Designing a minibinder for a TOBE domain-containing protein

A site built from short strands and loops poses a mixed chemical problem. Its backbone groups and charged side chains are comfortable in water, so a binder that covers them must replace that water while also fitting the nonpolar side chains nearby. Here the site belonged to a TOBE domain-containing protein from Pseudomonadota, and the binder was a helical protein of 70 residues.

Target sequence: MNRIPGTRKGAVIETAIGPLPAPDGTPAGALTLCLRPEQIGTGKGGWDMGQARIMDAAFFGTHFRCQLAPVAAPELVLIAHLPPNARPEQGSTVCLSADPADLSIFEATR

Starting binder: SERERRLERALERAIRRAERRGLRGSSEYRTYRDLLESLREGYAEALFRYIRELVKDPETLREIERIVDQ

Folding the sequences together gives this model.
Amino acid sequence: MNRIPGTRKGAVIETAIGPLPAPDGTPAGALTLCLRPEQIGTGKGGWDMGQARIMDAAFFGTHFRCQLAPVAAPELVLIAHLPPNARPEQGSTVCLSADPADLSIFEATR
Amino acid sequence: SERERRLERALERAIRRAERRGLRGSSEYRTYRDLLESLREGYAEALFRYIRELVKDPETLREIERIVDQ
């Protein structure tokens, strides 16, 4: 499970890897955005997560399990299951996307 | 920018129309106020990208699209 910090700013959620449209019912304030590895892709989702560097890519039969460091926030390590036709290679850069509707969104606990 | 000012005015008009119709409690009204807040917080580029998905009223959407697509 990927956990991405965010903050609701009106109709958008700001994150270190880019803004996204706030889904209906998103709480105000500081948030944790949760996505499973299979919910992150390289296609056209509603959230442009920006470029990320592939730190590791392992083949699991039907997909590559990739560890990625976003260019905009390298400390924020992401795990994504990318299809073989994306041909993910260690050291290369890919553009990531997700559907905001797939997010599980929680108020951040302090 | 000129597009930002036009968008702000369009959102203000949409808010006033909703208020005159007694719709201050509606999700549509809340959306317009949220959009205006984002615009004023400096997120114009994000709004230009996403606003079509966030506005449901067809008349308001057409007005906004004319601004965003310029």

Everything that follows is computational: the structures and outcomes came from a prediction model, not an assay.

At the start, the binder's second helix lay against target residues Arg8 to Ala11, and its third helix reached target Lys9, Val12, Glu14 and Pro19 to Pro21. Each trial edited the best binder so far, called the parent, and was judged against it.

In trial 1, Asp34→Tyr made the binder bind worse in the prediction. On the second helix, Asp34 had formed a salt bridge with target Arg8, touched Gly10 and Ala11, and shared a backbone hydrogen bond with Ala11. The variant could not be placed reliably, but losing the negative charge is a plausible cause.

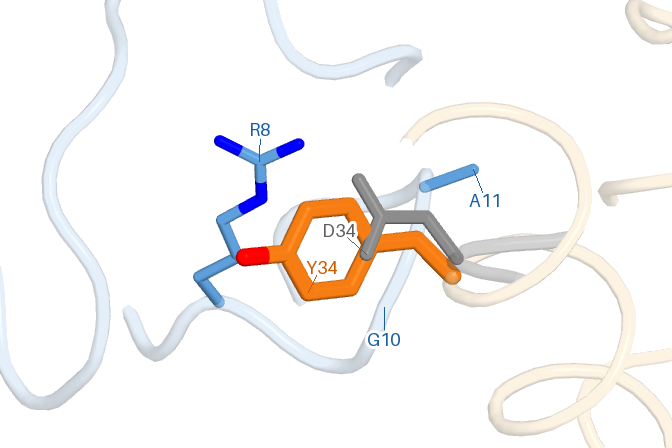
Asp34→Tyr overlaid on the parent's pose, with the old side chain gray, the new one orange, and target Arg8, Gly10 and Ala11 blue. Each close-up shows one of several predicted models, with close polar atoms joined by dashes; the description keeps to bonds found in a majority of the models.

In trial 2, modelled binding after Tyr43→Trp moved downward. This third-helix tyrosine had rested against target Lys9, Val12 and Glu14, hydrogen bonding to Glu14. No dependable complex emerged, and the larger ring may have been hard to accommodate.

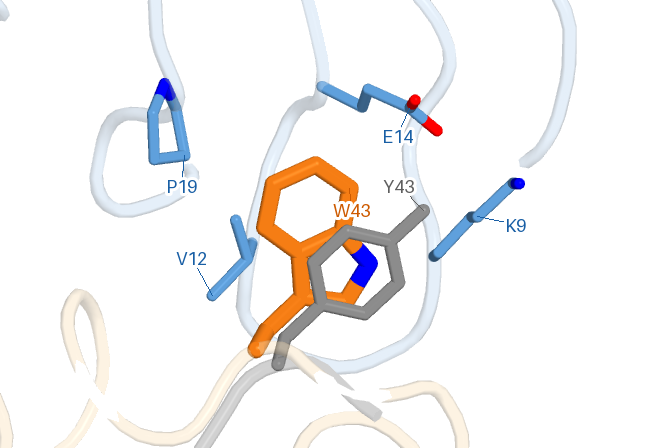
Tyr43→Trp beside target Lys9, Val12, Glu14 and Pro19.

Trial 3, Leu47→Phe, was a predicted regression from the parent. Leu47, on the third helix, had only grazed target Val12. With the variant's placement uncertain, that faint contact does little to explain the loss.

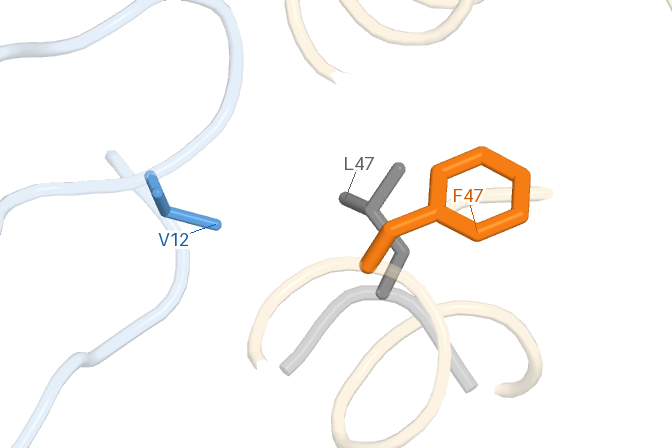
Leu47→Phe near target Val12.

In trial 4, Asp34→Pro shifted computed binding unfavorably, leaving no trustworthy pose. Like tyrosine, proline cannot form the salt bridge with target Arg8. It may also have distorted the helix where its backbone met target Ala11.

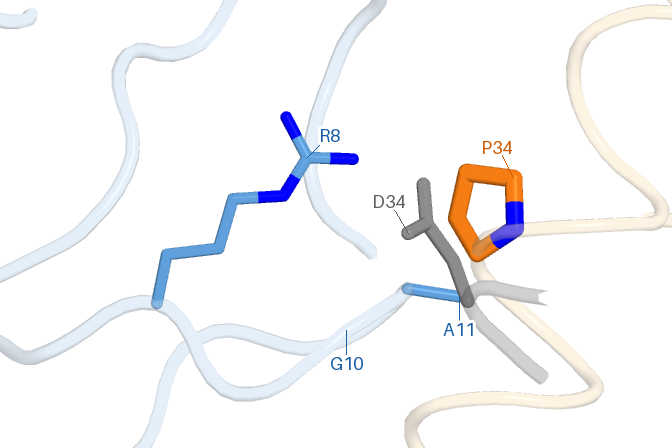
Asp34→Pro with target Arg8, Gly10 and Ala11.

In trial 5, the consequence of Ala46→Phe was weakened predicted binding. The alanine's methyl group had sat against target Pro19 from the third helix. The new arrangement was uncertain, but there was probably too little room for a ring.

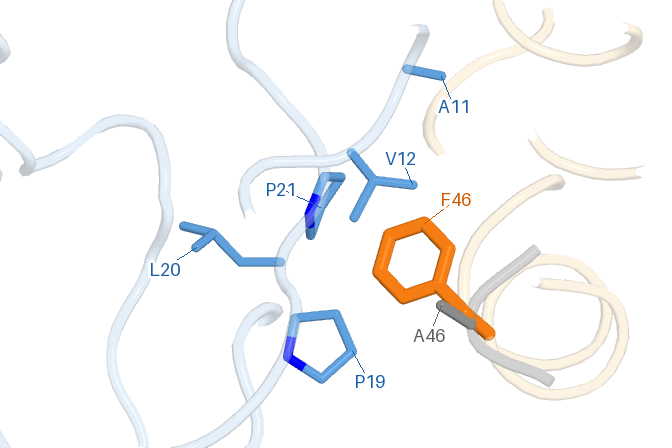
Ala46→Phe among target Ala11, Val12, Pro19, Leu20 and Pro21.

In trial 6, Ile64→Leu made the binder bind far better in the model, and the edit was carried forward. Neither side chain at this fourth-helix position kept contact with the target, but binder Leu54 now touched target Ala11. Leucine suits helices better than the β-branched isoleucine and may have let the bundle settle differently, an indirect effect that the contacts cannot confirm.

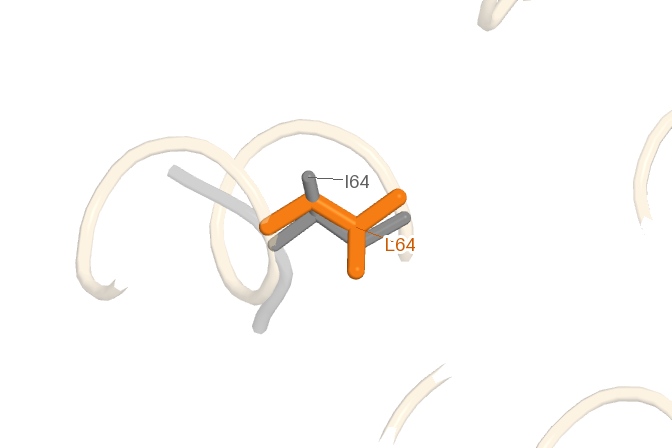
Ile64→Leu, with no target residue near enough to draw.

In trial 7, predicted binding after Glu12→Arg and Tyr43→Ala moved upward, and both edits joined the parent. Binder position 12, on the first helix, had no lasting target contact before or after. Ala43 still touched target Lys9 but gave up Val12 and Glu14. Binder Glu41 gained contact with target Lys9 and a hydrogen bond to the Gly10 backbone, and binder Ala46 reached target Val12, while binder Arg49 lost a salt bridge with target Asp48. Removing the ring may have let its neighbors approach, though neither edit was tested alone.

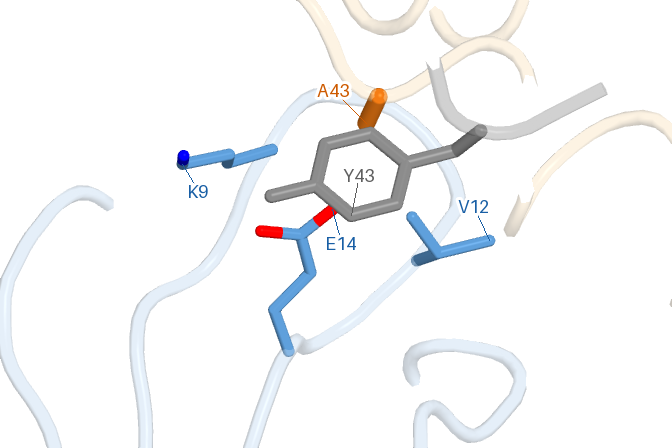
Tyr43→Ala beside target Lys9, Val12 and Glu14.

Trial 8, Glu41→Leu, brought essentially no predicted change and was not kept. On the second helix, leucine preserved the contact with target Lys9 but lost the hydrogen bond to Gly10, suggesting that this bond was dispensable.

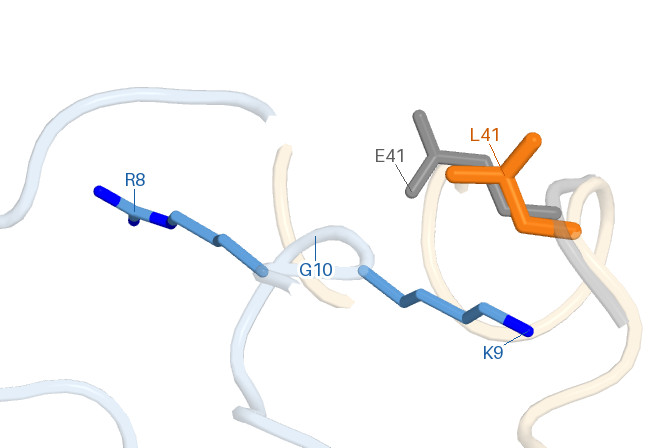
Glu41→Leu with target Arg8, Lys9 and Gly10.

In trial 9, Leu35→Lys and Ala43→Val shifted modelled binding very unfavorably. Leu35, on the second helix, had leaned on target Ala11, and Ala43 on target Lys9; the variant found no convincing position. Either a charge in a nonpolar spot or branching at position 43 could have been responsible.

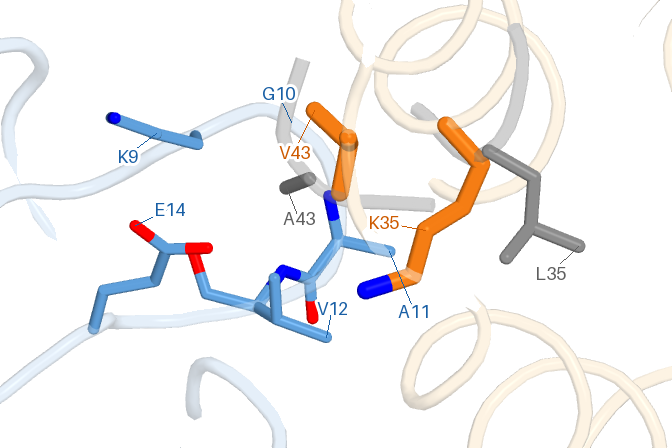
Leu35→Lys and Ala43→Val overlaid on the parent's pose, near target Lys9 to Val12 and Glu14.

In trial 10, the consequence of Ala43→Met and Leu47→Asp was greatly weakened predicted binding. The old residues had met target Lys9 and, faintly, Val12, while the new contacts could not be established. Added bulk at position 43 or the cost of burying a carboxylate at 47 might account for it.

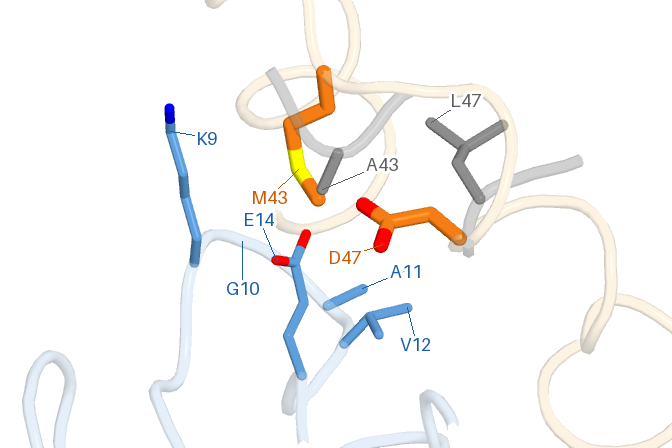
Ala43→Met and Leu47→Asp near target Lys9 to Val12 and Glu14.

In trial 11, Ser38→Asp made the binder bind far worse in the prediction. From the second helix, serine had hydrogen bonded to the backbone of target Lys9 and Ala11. Aspartate pressed against Gly10, Ala11 and Val12 but kept only the Ala11 bond. Binder Asp34 and Glu41 also lost their hydrogen bonds to the target backbone, and Ala43 left target Lys9. A hydroxyl can both donate and accept hydrogen bonds, whereas the larger carboxylate only accepts, which probably upset this close fit.

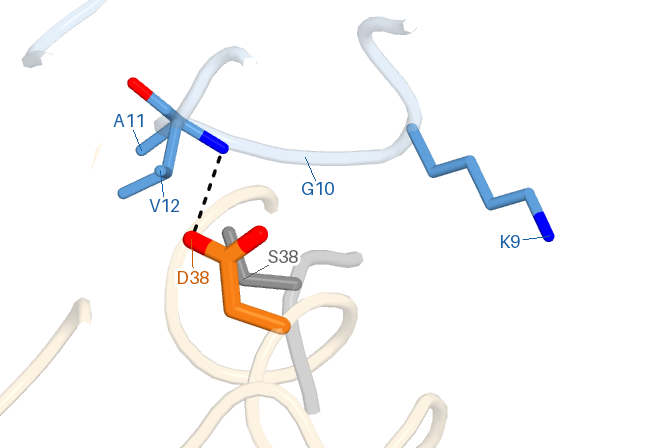
Ser38→Asp with target Lys9, Gly10, Ala11 and Val12.

In trial 12, computed binding after Gly42→Tyr moved sharply downward, and the pose became uncertain. Gly42, in the loop between the second and third helices, had merely brushed target Glu14. The turn may need glycine's unusual backbone freedom, or lack space for a ring.

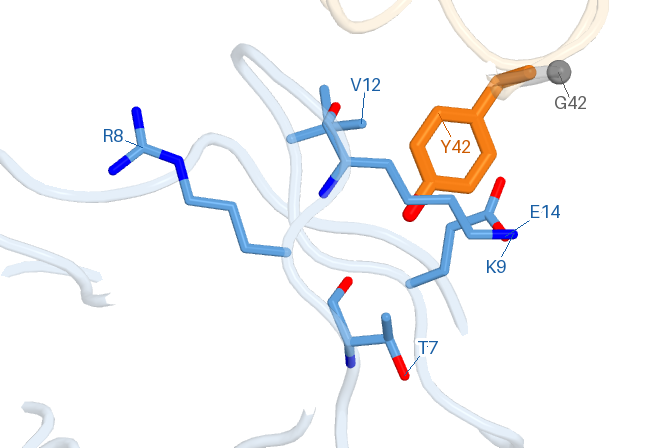
Gly42→Tyr overlaid on the parent's pose, near target Thr7, Arg8, Lys9, Val12 and Glu14.

Trial 13, Leu35→Met, was a predicted improvement and became the parent. Methionine touched target Ala11 more lightly than leucine had, and binder Glu41 lost its hydrogen bond to target Gly10. These contacts do not explain the gain; perhaps the flexible, still nonpolar chain fitted better within the binder.

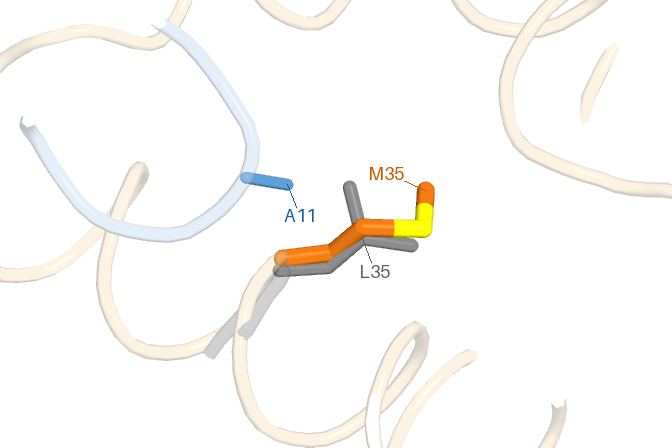
Leu35→Met beside target Ala11.

In trial 14, Ala43→Gly and Tyr50→Met shifted predicted binding very unfavorably, with no reliable complex. Ala43 had touched target Lys9. Tyr50, on the third helix, had lain across target Pro19, Leu20 and Pro21 and hydrogen bonded to the backbone of Pro19 and Asp48. Methionine offers neither ring nor hydroxyl, but glycine can loosen a helix, so the blame cannot be assigned.

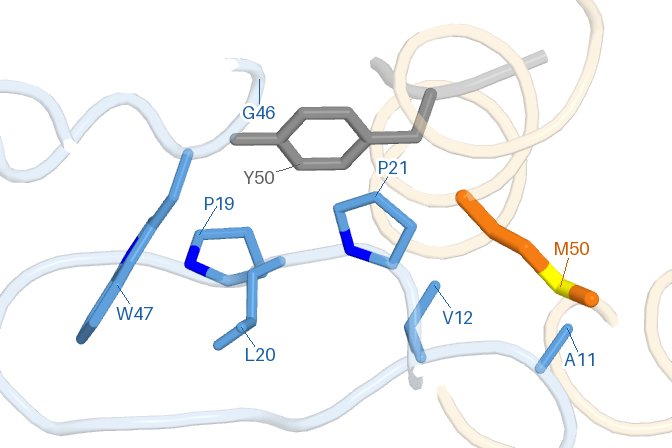
Tyr50→Met overlaid on the parent's pose, near target residues including Pro19, Leu20, Pro21, Gly46 and Trp47.

In trial 15, the consequence of Glu37→Asp was roughly preserved binding in the model, and the parent stayed. The shorter second-helix side chain nearly lost its contact with target Gly10, which apparently mattered little.

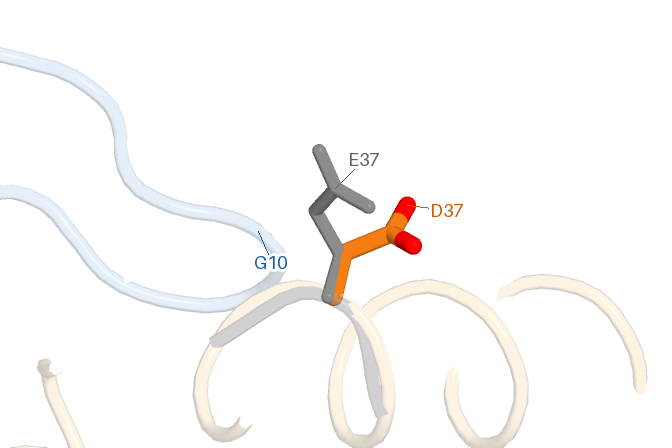
Glu37→Asp near target Gly10.

In trial 16, Glu37→Asp and Ala43→Arg made the binder bind far worse in the prediction. Asp37 again only skimmed target Gly10. Arg43 formed a salt bridge with target Glu14 but brought its positive charge close to Lys9, which alanine had simply touched. Binder Met35 also gained contact with target Ala11, and binder Glu53 with target Pro21 and Gly46. Since Glu37→Asp alone was neutral, arginine was the likely cause, its charge or bulk outweighing the added contacts.

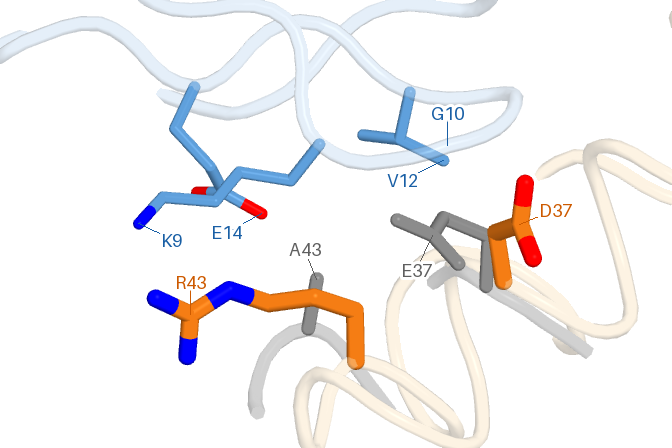
Glu37→Asp and Ala43→Arg with target Lys9, Gly10, Val12 and Glu14.

In trial 17, modelled binding after Ala46→Val moved downward. Valine touched target Val12 and Pro19 as alanine had, and binder Arg49 regained its salt bridge with target Asp48, so the contacts do not explain the loss. Together with the phenylalanine result, it suggests that this position prefers a small side chain.

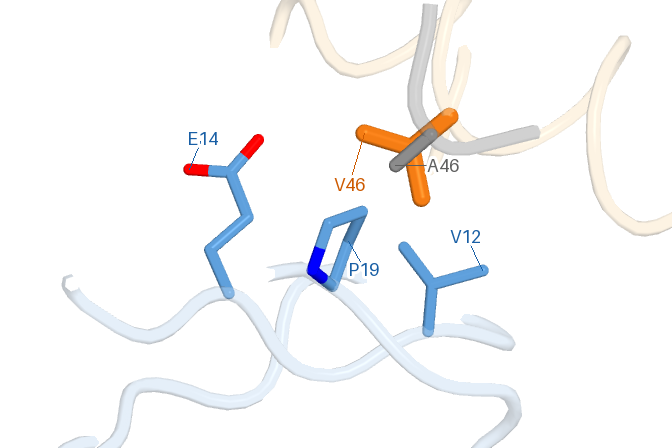
Ala46→Val beside target Val12, Glu14 and Pro19.

The best design came from trial 13 and carried Glu12→Arg, Leu35→Met, Tyr43→Ala and Ile64→Leu. It was predicted to bind far better than the start, with a confidently modelled interface.

Final binder: SERERRLERALRRAIRRAERRGLRGSSEYRTYRDMLESLREGAAEALFRYIRELVKDPETLRELERIVDQ

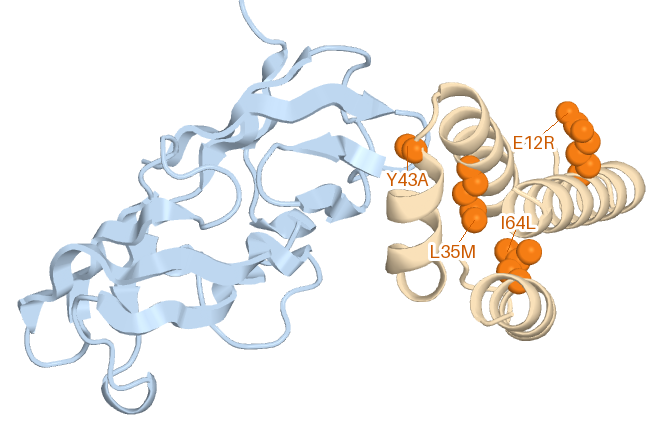
The final complex, with the target pale blue, the binder pale orange, and side chains that differ from the start as orange spheres.

For this target, the predictions favor two helices that approach closely and satisfy its exposed backbone. On the binder's second helix, they favor aspartate at 34 facing target Arg8, a small hydroxyl at 38 for the backbone of target Lys9 and Ala11, and methionine over leucine at 35. Positions 37 and 41 each tolerated a substitution. On the third helix, they favor alanine at 46 against target Val12 and Pro19. Paired edits suggest, less firmly, alanine at 43 and tyrosine at 50, the latter covering target Pro19 to Pro21 with binder Arg49 and Leu54 alongside. Glycine in the turn at 42 and leucine at 64, away from the interface, appear to support this arrangement.

The predictions argue against losing the acid at 34, placing a carboxylate at 38, bringing a positive charge at 43 near target Lys9, and adding bulk at 42, 46 or 47.